Researcher: The target is a replicative helicase loader/inhibitor from Bacillota, possibly a single domain of it: MTNEQCQKMLDIIVGVYPSFLNGRDPKIVFRAWYRYLKDSDYEDTMKNLDKWIEENTYPPTIRDIKPWDPYAGLRKQ

The starting binder is a nanobody, numbered sequentially along its chain: EVQLVESGGGLVQPGGSLRLSCAASGVTSDYSGMGWFRQAPGKGREFVATHERRGNVYRTNYADSVKGRFTISRDNAGNSVYLQMNSLRAEDTAVYYCLFDPDVGGISGESNQYWGQGTQVTVSS

Folding the sequences together gives this model.
């Protein structure tokens, strides 16, 4: 995902979950999340986020929405 | 050590049905993926269906070629996954492999994916 896509995603999380930033600097939160999501597909990540929002009243961590790669084991060999 | 045991393969006529089962033992995780890949003779393994769990959130995904015909499910109590295969066609003939990943969404890259030995599905008149 791009910088802009990651910011869009985080804006949604902030908008849905008032406690998400918890007084933290948004720039620090963005840099941390982008570091781990920059190589992840935006649309797949957003599908996970939408599903999380449907099922949970608390904000996700990165692990809760980062896309799964079921092909990873096949590429190791 | 994780062990995967597939079952339910066999010979079936076109239009018939089979139900595959796979049980994973040795590891449980609230952040885990299970699924099915298949391999026809002379081809690579191809994606069939996956079921991923992230806490109380579940998602399923299907290959376009099986949507509407195959249904993946997972038991609530354990690490068993099932594939209900309906309206079977000759092109569904393959060895079906179970996949288990105990670390869905992990950022460390330390988890290993586990594969079953495979179960043969043959669709022939």
């Amino acid at each position: 995902m791009t910088n802009e896509q990651c910011q869009k995603m985080l804006d949604i999380i902030v908008g849905v979950y008032p406690s998400f930033l918890n007084g933290r600097d948004p720039k620090i939160v963005f840099r941390a999340w982008y570091r781990y999501l920059k190589d992840s597909d935006y649309e797949d990540t957003m599908k996970n986020l939408d599903k999380w929002i449907e099922e949970n009243t608390y904000p996700p961590t990165i692990r809760d929405i980062k896309p799964w790669d079921p092909y990873a084991g096949l590429r190791k060999q | 050590e994780v062990q995967l045991v597939e079952s339910g393969g066999g010979l079936v006529q076109p239009g018939g049905s089979l139900r595959l089962s796979c049980a994973a033992s040795g590891v449980t995780s609230d952040y885990s993926g299970m699924g099915w890949f298949r391999q026809a003779p002379g081809k690579g393994r191809e994606f069939v269906a996956t079921h991923e769990r992230r806490g109380n959130v579940y998602r399923t995904n299907y290959a376009d070629s099986v949507k509407g015909r195959f249904t993946i499910s997972r038991d609530n109590a354990g690490n068993s996954v099932y594939l209900q295969m309906n309206s079977l066609r000759a092109e569904d003939t393959a060895v079906y492999y179970c996949l288990f990943d105990p670390d869905v969404g992990g950022i460390s890259g330390e988890s290993n994916q586990y594969w079953g030995q495979g179960t043969q599905v043959t669709v022939s008149s």

How does it sit?

Modeller: Its CDR2 lies along the target's helix from Lys47 to Glu55, while CDR1 and CDR3 reach the target's Arg63 and Asp64. Binder residues Thr50, Glu52, Leu99, Asp101 and Val104 gather around the target's Trp68, and framework side chains cover the target's Pro70, Tyr71 and Leu74. All structures and effects here are computed, from comparisons of predicted interfaces, and none is measured.

Researcher: With that as the reference, what does p.Val104Arg/p.Ile107Val/p.Asn112Tyr do in CDR3?

Modeller: It is predicted to impair binding. The binder's Arg104 still touches the target's Trp68 and hydrogen-bonds to the Arg63 backbone, but brings positive charge near that arginine. The binder's Val107 adds contacts, while its Tyr112 finds no lasting partner. Repulsion is plausible, though no substitution is isolated.

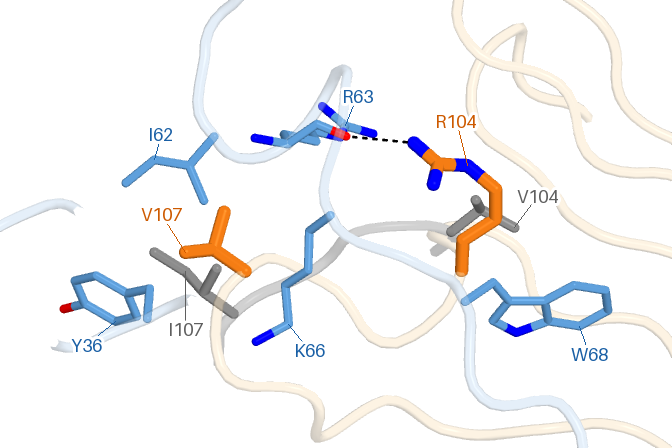
Binder substitutions p.Ile107Val/p.Val104Arg, old side chains gray and new orange, with the target's Tyr36, Arg63, Lys66 and Trp68 in blue. Only one of the repeated predictions is pictured each time, with dashes for its possible hydrogen bonds; the description keeps to bonds found in a majority of the models.

Researcher: And p.Val104Phe alone?

Modeller: This is predicted to improve binding, and becomes the reference. Like valine, the binder's Phe104 rests against the target's Trp68, and its backbone now hydrogen-bonds to the target's Arg63. An uncharged aromatic ring probably suits the broad tryptophan surface.

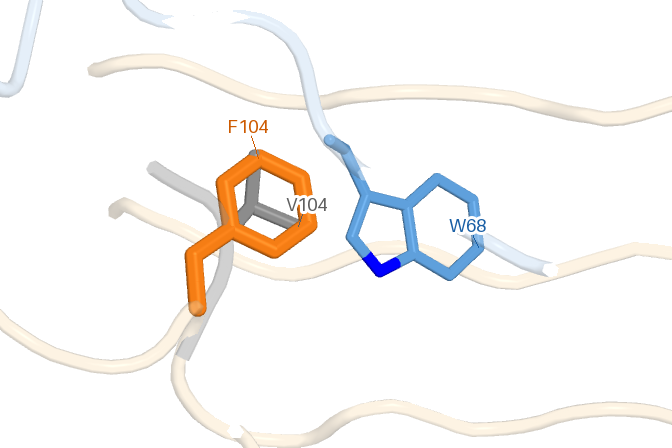
Binder substitution p.Val104Phe beside the target's Trp68.

Researcher: What about p.Thr50Val/p.Asp101Phe/p.Phe104Glu, spanning CDR2 and CDR3?

Modeller: Binding is predicted to be greatly impaired. No reliable arrangement emerges, so the new contacts are unknown. All the replaced residues touch the target's Trp68 in the reference, and the binder's Asp101 gives it a hydrogen bond that a phenylalanine side chain cannot.

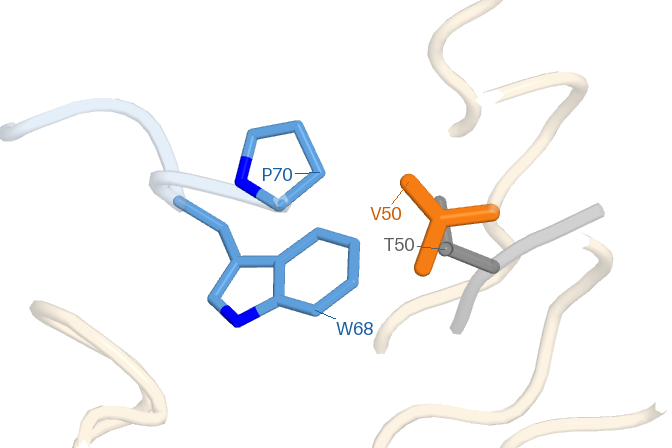
Binder substitution p.Thr50Val with the target's Trp68 and Pro70.

Researcher: How does p.Arg54His/p.Gly55Arg in CDR2 fare?

Modeller: The pair is predicted to improve binding and is carried forward. The binder's His54 preserves arginine's contact with the target's Asp64 and its hydrogen bond to the Lys66 backbone. Where glycine had no steady partner, the binder's Arg55 leans against the target's Trp52 and forms a salt bridge with Asp64. The binder's Glu52 also gains a hydrogen bond to the target's Trp68 backbone. The positive charge seems better placed, although the substitutions share the credit.

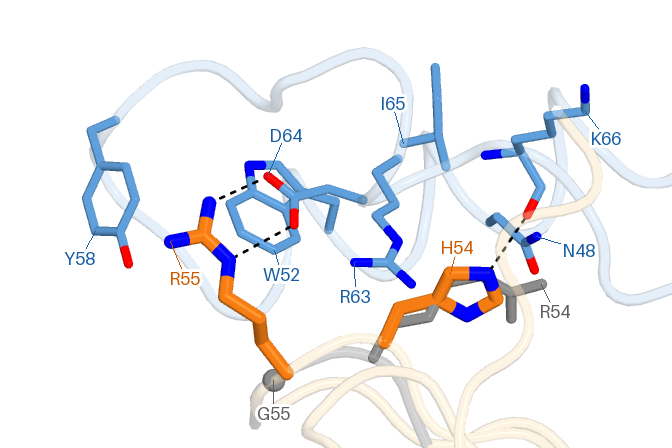
Binder substitutions p.Arg54His/p.Gly55Arg with the target's Trp52, Asp64, Ile65 and Lys66.

Researcher: What happens with p.Arg59Thr/p.Ile107Ser/p.Ser111Tyr?

Modeller: It is predicted to improve binding, so all three join the reference. In CDR2, the binder's Arg59 has a salt bridge to the target's Asp44 but sits near the like-charged Lys47. Threonine gives up both interactions while still touching Lys47 and hydrogen-bonding to the target's Asn48. In CDR3, Ser107 lets go of the target's Tyr36, and Tyr111 lies against the target's Ala72 and Lys76, which serine only grazed. The binder's His54 also reaches the target's Ile65. Less repulsion and broader contact may both contribute.

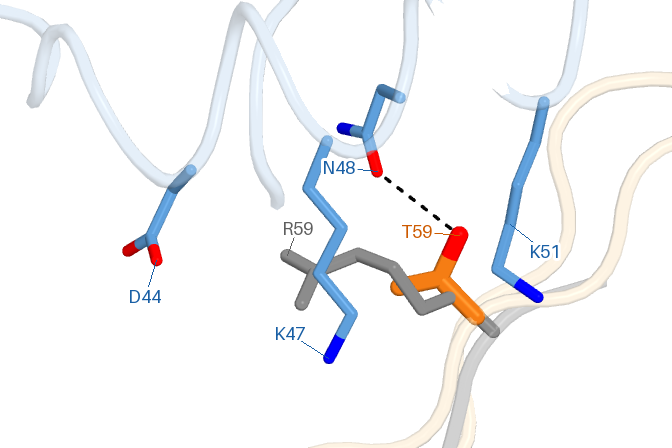
Binder substitution p.Arg59Thr with the target's Asp44, Lys47, Asn48 and Lys51.

Researcher: What of p.Tyr31Gly in CDR1?

Modeller: A large impairment of binding is predicted. The binder's tyrosine lies across the target's Arg63 and Asp64 and hydrogen-bonds to the latter, whereas glycine merely brushes Arg63. The binder's Ser29 and Asp30 pick up polar contacts with that arginine, but apparently cannot replace the ring and its hydroxyl.

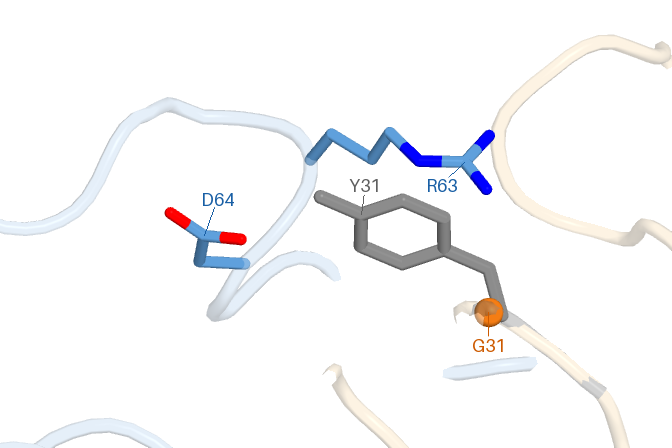
Binder substitution p.Tyr31Gly with the target's Arg63 and Asp64.

Researcher: And p.Gly105Tyr in CDR3?

Modeller: That is predicted to impair binding. Glycine hardly meets the target, while tyrosine contacts its Arg63 and Lys66 and hydrogen-bonds to the Lys66 backbone. However, the binder's Asp103 loses its salt bridge to Arg63, and its Phe104 loses the backbone hydrogen bond there. The added side chain may disturb the loop.

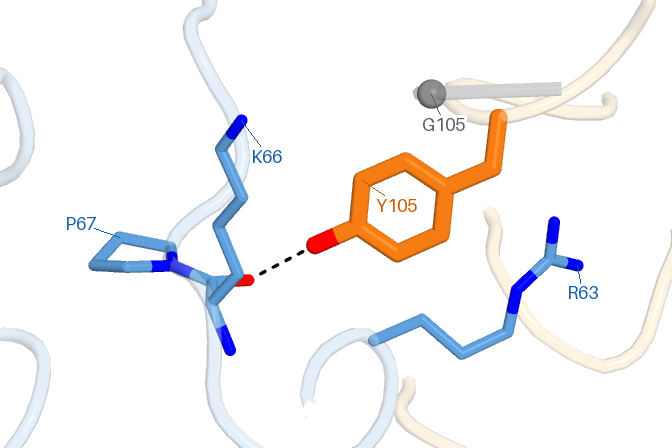
Binder substitution p.Gly105Tyr with the target's Arg63, Lys66 and Pro67.

Researcher: How about p.Tyr31Leu/p.Gly33Leu/p.Val57Ala, across CDR1 and CDR2?

Modeller: This mutant is predicted to impair binding severely, and yields no dependable placement. Leucine lacks the hydroxyl that the binder's Tyr31 offers the target's Asp64, position 33 gains bulk beside the target's Trp68, and alanine shortens a side chain touching the target's Lys51, Trp52 and Glu55. Any could be responsible.

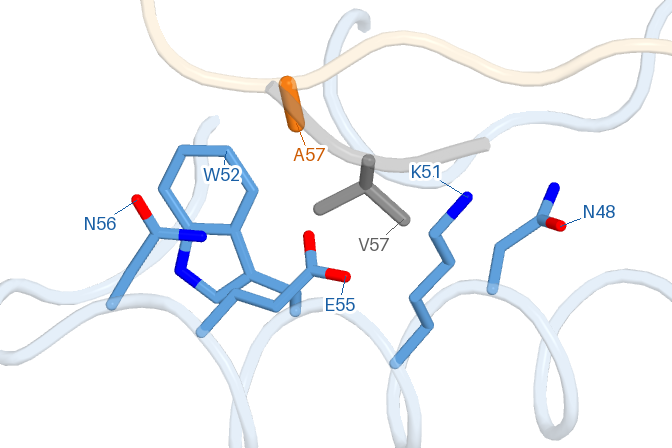
Binder substitution p.Val57Ala with the target's Lys51, Trp52 and Glu55.

Researcher: What does p.Thr50Leu/p.Gly105Ala do?

Modeller: It is predicted to impair binding greatly. The binder's Leu50 touches the target's Trp68 and Pro70, as threonine does, so its contacts explain little. Ala105 engages the target's Arg63, but the binder's Asp103 and Phe104 lose their bonds to it, just as with tyrosine at 105. This suggests the loop needs glycine, without clearing Leu50.

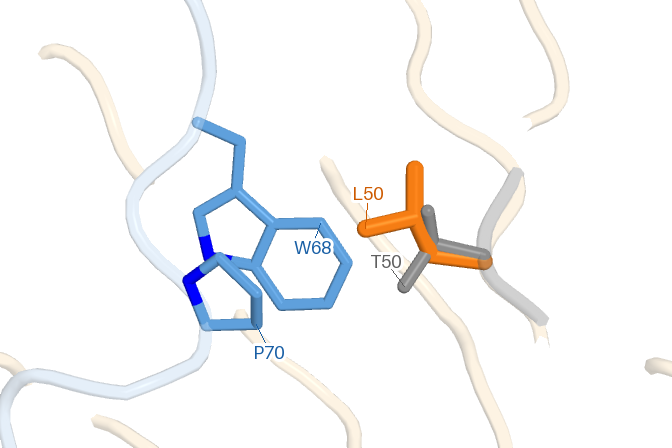
Binder substitution p.Thr50Leu with the target's Trp68 and Pro70.

Researcher: And p.Leu99Phe/p.Asp101Gly/p.Asp103Arg, all in CDR3?

Modeller: Predicted binding is badly impaired, and the complex cannot be modelled with confidence. The mutant enlarges a side chain against the target's Trp68 and Pro70, removes a carboxylate hydrogen-bonded to Trp68, and reverses the charge facing the target's Arg63. Their separate costs are unknown.

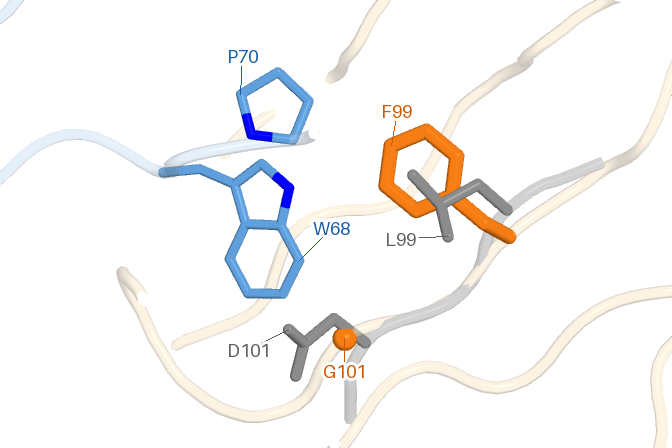
Binder substitutions p.Leu99Phe/p.Asp101Gly with the target's Trp68 and Pro70.

Researcher: What is the effect of p.Gly33His in CDR1?

Modeller: On its own it is predicted to impair binding sharply. Histidine presses against the target's Trp68, which glycine only skims, and the binder's Asp101 loses its hydrogen bond to that tryptophan. The ring probably crowds an already fitted site, a possibility for leucine here too.

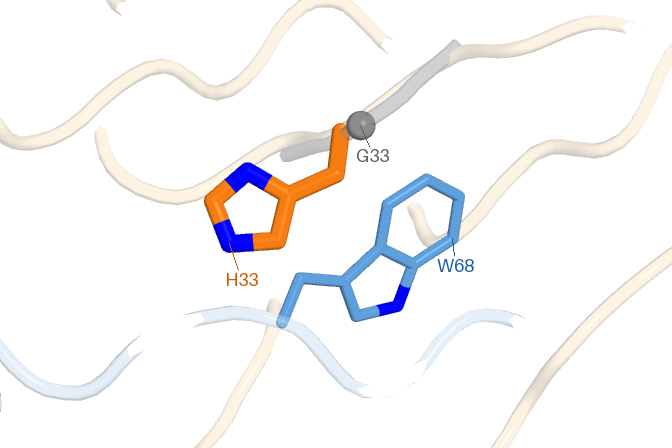
Binder substitution p.Gly33His beside the target's Trp68.

Researcher: How does p.Tyr31Arg/p.Tyr111Glu compare?

Modeller: The prediction is greatly impaired binding. The binder's Arg31 gives up tyrosine's hold on the target's Asp64 and puts like charge beside Arg63. The binder's Glu111 loses the contacts with the target's Ala72 and Lys76, forming no steady salt bridge with that lysine. Both changes could matter.

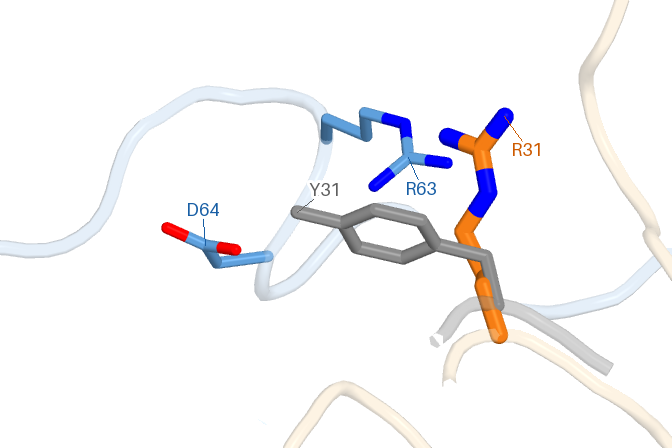
Binder substitution p.Tyr31Arg with the target's Arg63 and Asp64.

Researcher: What about p.Phe104Ser?

Modeller: Serine is predicted to impair binding. It retains the backbone hydrogen bond to the target's Arg63 and still touches Trp68, though the binder's His54 slips from the target's Ile65. Since that hydrogen bond survives, phenylalanine's advantage probably owes something to the ring itself.

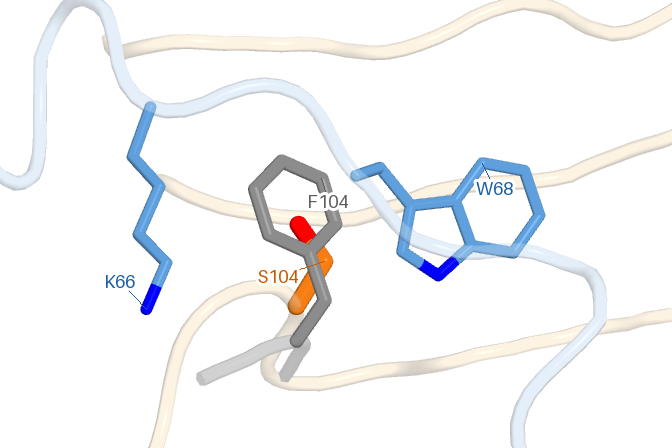
Binder substitution p.Phe104Ser with the target's Lys66 and Trp68.

Researcher: And p.Tyr31Lys/p.His54Tyr/p.Phe104Met, one in each CDR?

Modeller: Together they are predicted to impair binding heavily. The binder's Lys31 loses the target's Asp64 and sits near the positive Arg63. Tyr54 trades histidine's partners for the target's Asn48 and Trp68 backbone, and the binder's Glu52 loses its hydrogen bonds to those same residues. Met104 still meets Trp68, but without the bond to Arg63. The blame cannot be divided.

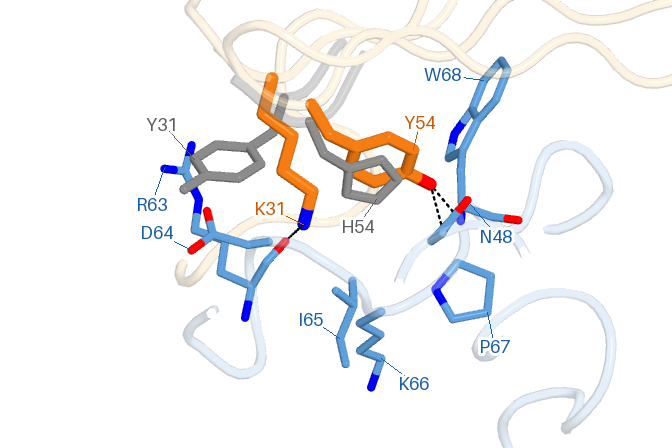
Binder substitutions p.His54Tyr/p.Tyr31Lys with the target's Asn48, Arg63, Asp64, Lys66 and Trp68.

Researcher: What does p.Arg55Gly/p.Phe104Val do, restoring two starting residues?

Modeller: It is predicted to impair binding by a wide margin. Glycine forfeits the salt bridge to the target's Asp64 and the contact with its Trp52. Valine keeps touching the target's Trp68 but drops the backbone bond to Arg63. This fits the earlier gains, though it does not isolate the binder's Arg55.

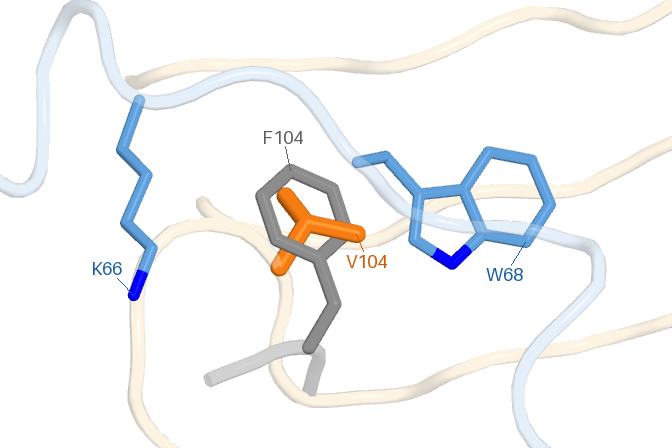
Binder substitution p.Phe104Val with the target's Lys66 and Trp68.

Researcher: And p.His54Asp by itself?

Modeller: Binding is predicted to be severely impaired, with no trustworthy complex to inspect. The binder's histidine lies against the target's Asp64 and Ile65 and hydrogen-bonds to the Lys66 backbone. Aspartate would bring negative charge beside Asp64, so repulsion is a reasonable inference.

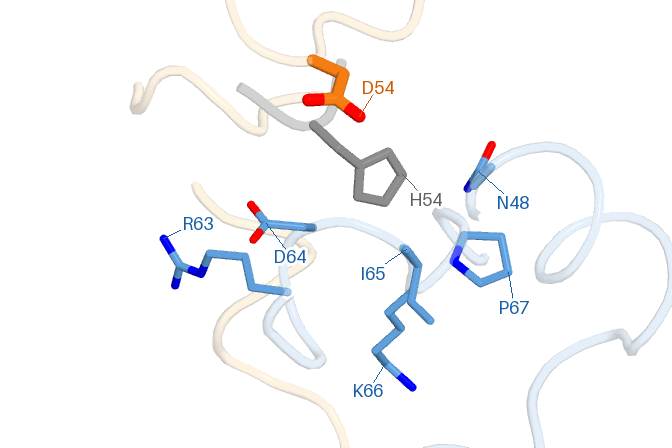
Binder substitution p.His54Asp with the target's Asp64, Ile65 and Lys66.

Researcher: What happens with p.Asn56Val/p.Thr59Ile in CDR2?

Modeller: The pair is predicted to impair binding markedly. The binder's Asn56 hydrogen-bonds to the target's own Asn56, and its Thr59 to the target's Asn48. The nonpolar replacements lose those bonds, with valine touching the target's Trp52 and isoleucine its Asn48 and Lys51. A new salt bridge from the binder's Glu110 to the target's Lys76 does not appear to compensate.

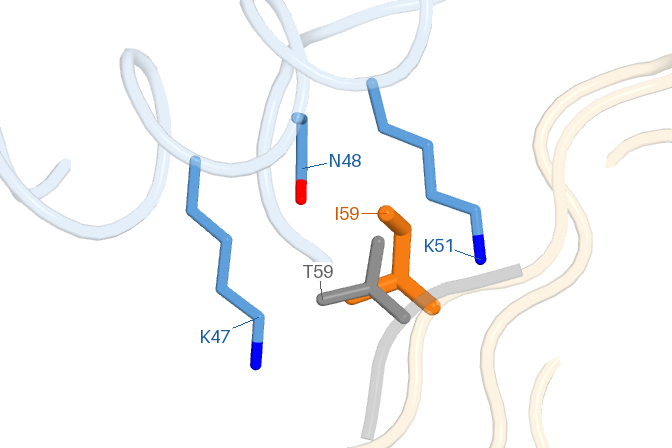
Binder substitution p.Thr59Ile with the target's Lys47, Asn48 and Lys51.

Researcher: How about p.Tyr31Ile/p.Phe104Leu?

Modeller: This is predicted to impair binding greatly. The binder's Ile31 reaches the target's Arg63 but not Asp64. Leu104 stays against the target's Trp68 but loses its backbone bond to Arg63, and the binder's Asp103 loses its salt bridge. Hydrophobic bulk seems a poor replacement for this pair of aromatic rings.

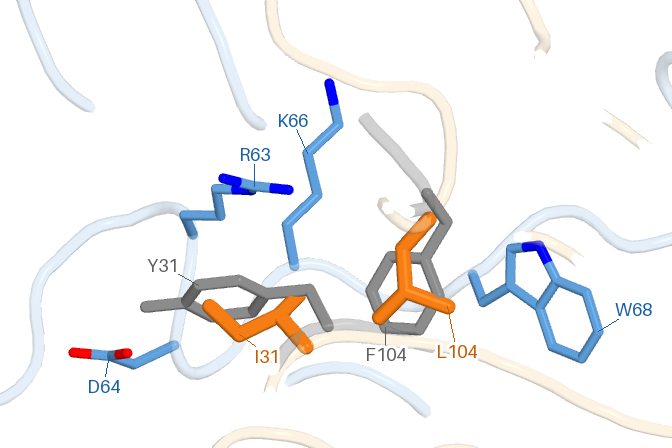
Binder substitutions p.Tyr31Ile/p.Phe104Leu with the target's Arg63, Asp64, Lys66 and Trp68.

Researcher: Which design comes out best overall?

Modeller: The one carrying p.Arg54His/p.Gly55Arg/p.Arg59Thr/p.Val104Phe/p.Ile107Ser/p.Ser111Tyr. It is predicted to improve binding greatly over the start, with a confidently modelled interface.

Its sequence is: EVQLVESGGGLVQPGGSLRLSCAASGVTSDYSGMGWFRQAPGKGREFVATHERHRNVYTTNYADSVKGRFTISRDNAGNSVYLQMNSLRAEDTAVYYCLFDPDFGGSSGEYNQYWGQGTQVTVSS

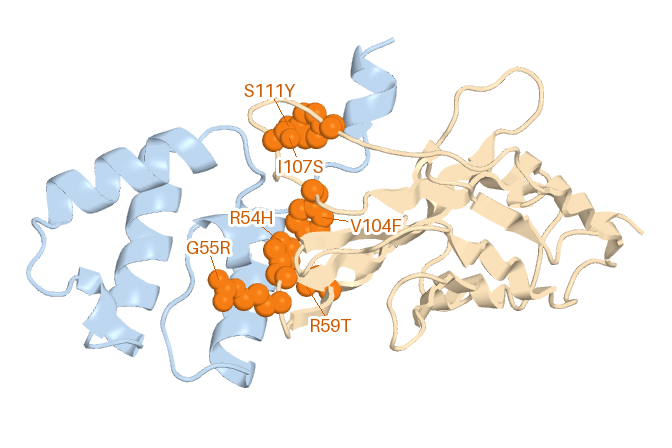
The whole final complex, target pale blue and binder pale orange, with side chains that differ from the start as orange spheres.

Researcher: What does this target want from a binder?

Modeller: The predictions favor a close fit around the target's Trp68: an aromatic ring at binder position 104, room left by Gly33, and a hydrogen bond from Asp101, with Thr50 and Leu99 alongside. At the target's Arg63 and Asp64, they favor the binder's Tyr31, complementary charges from Asp103 and Arg55, His54 nearby, and glycine at 105.

Along the target's helix, they favor neutral hydrogen-bonding side chains at binder positions 56 and 59, with Val57 between. The binder's Tyr111 covers the target's Ala72 and Lys76, while framework residues Phe37, Phe47 and Trp115, never varied, cover its Pro70, Tyr71 and Leu74. Support is firmest at binder positions 31, 33, 54, 104 and 105, where single substitutions are compared.

The predictions argue against positive charge beside the target's Arg63, negative charge beside its Asp64, and bulk at the binder's Gly33 or Gly105, where new contacts come at the expense of established polar bonds.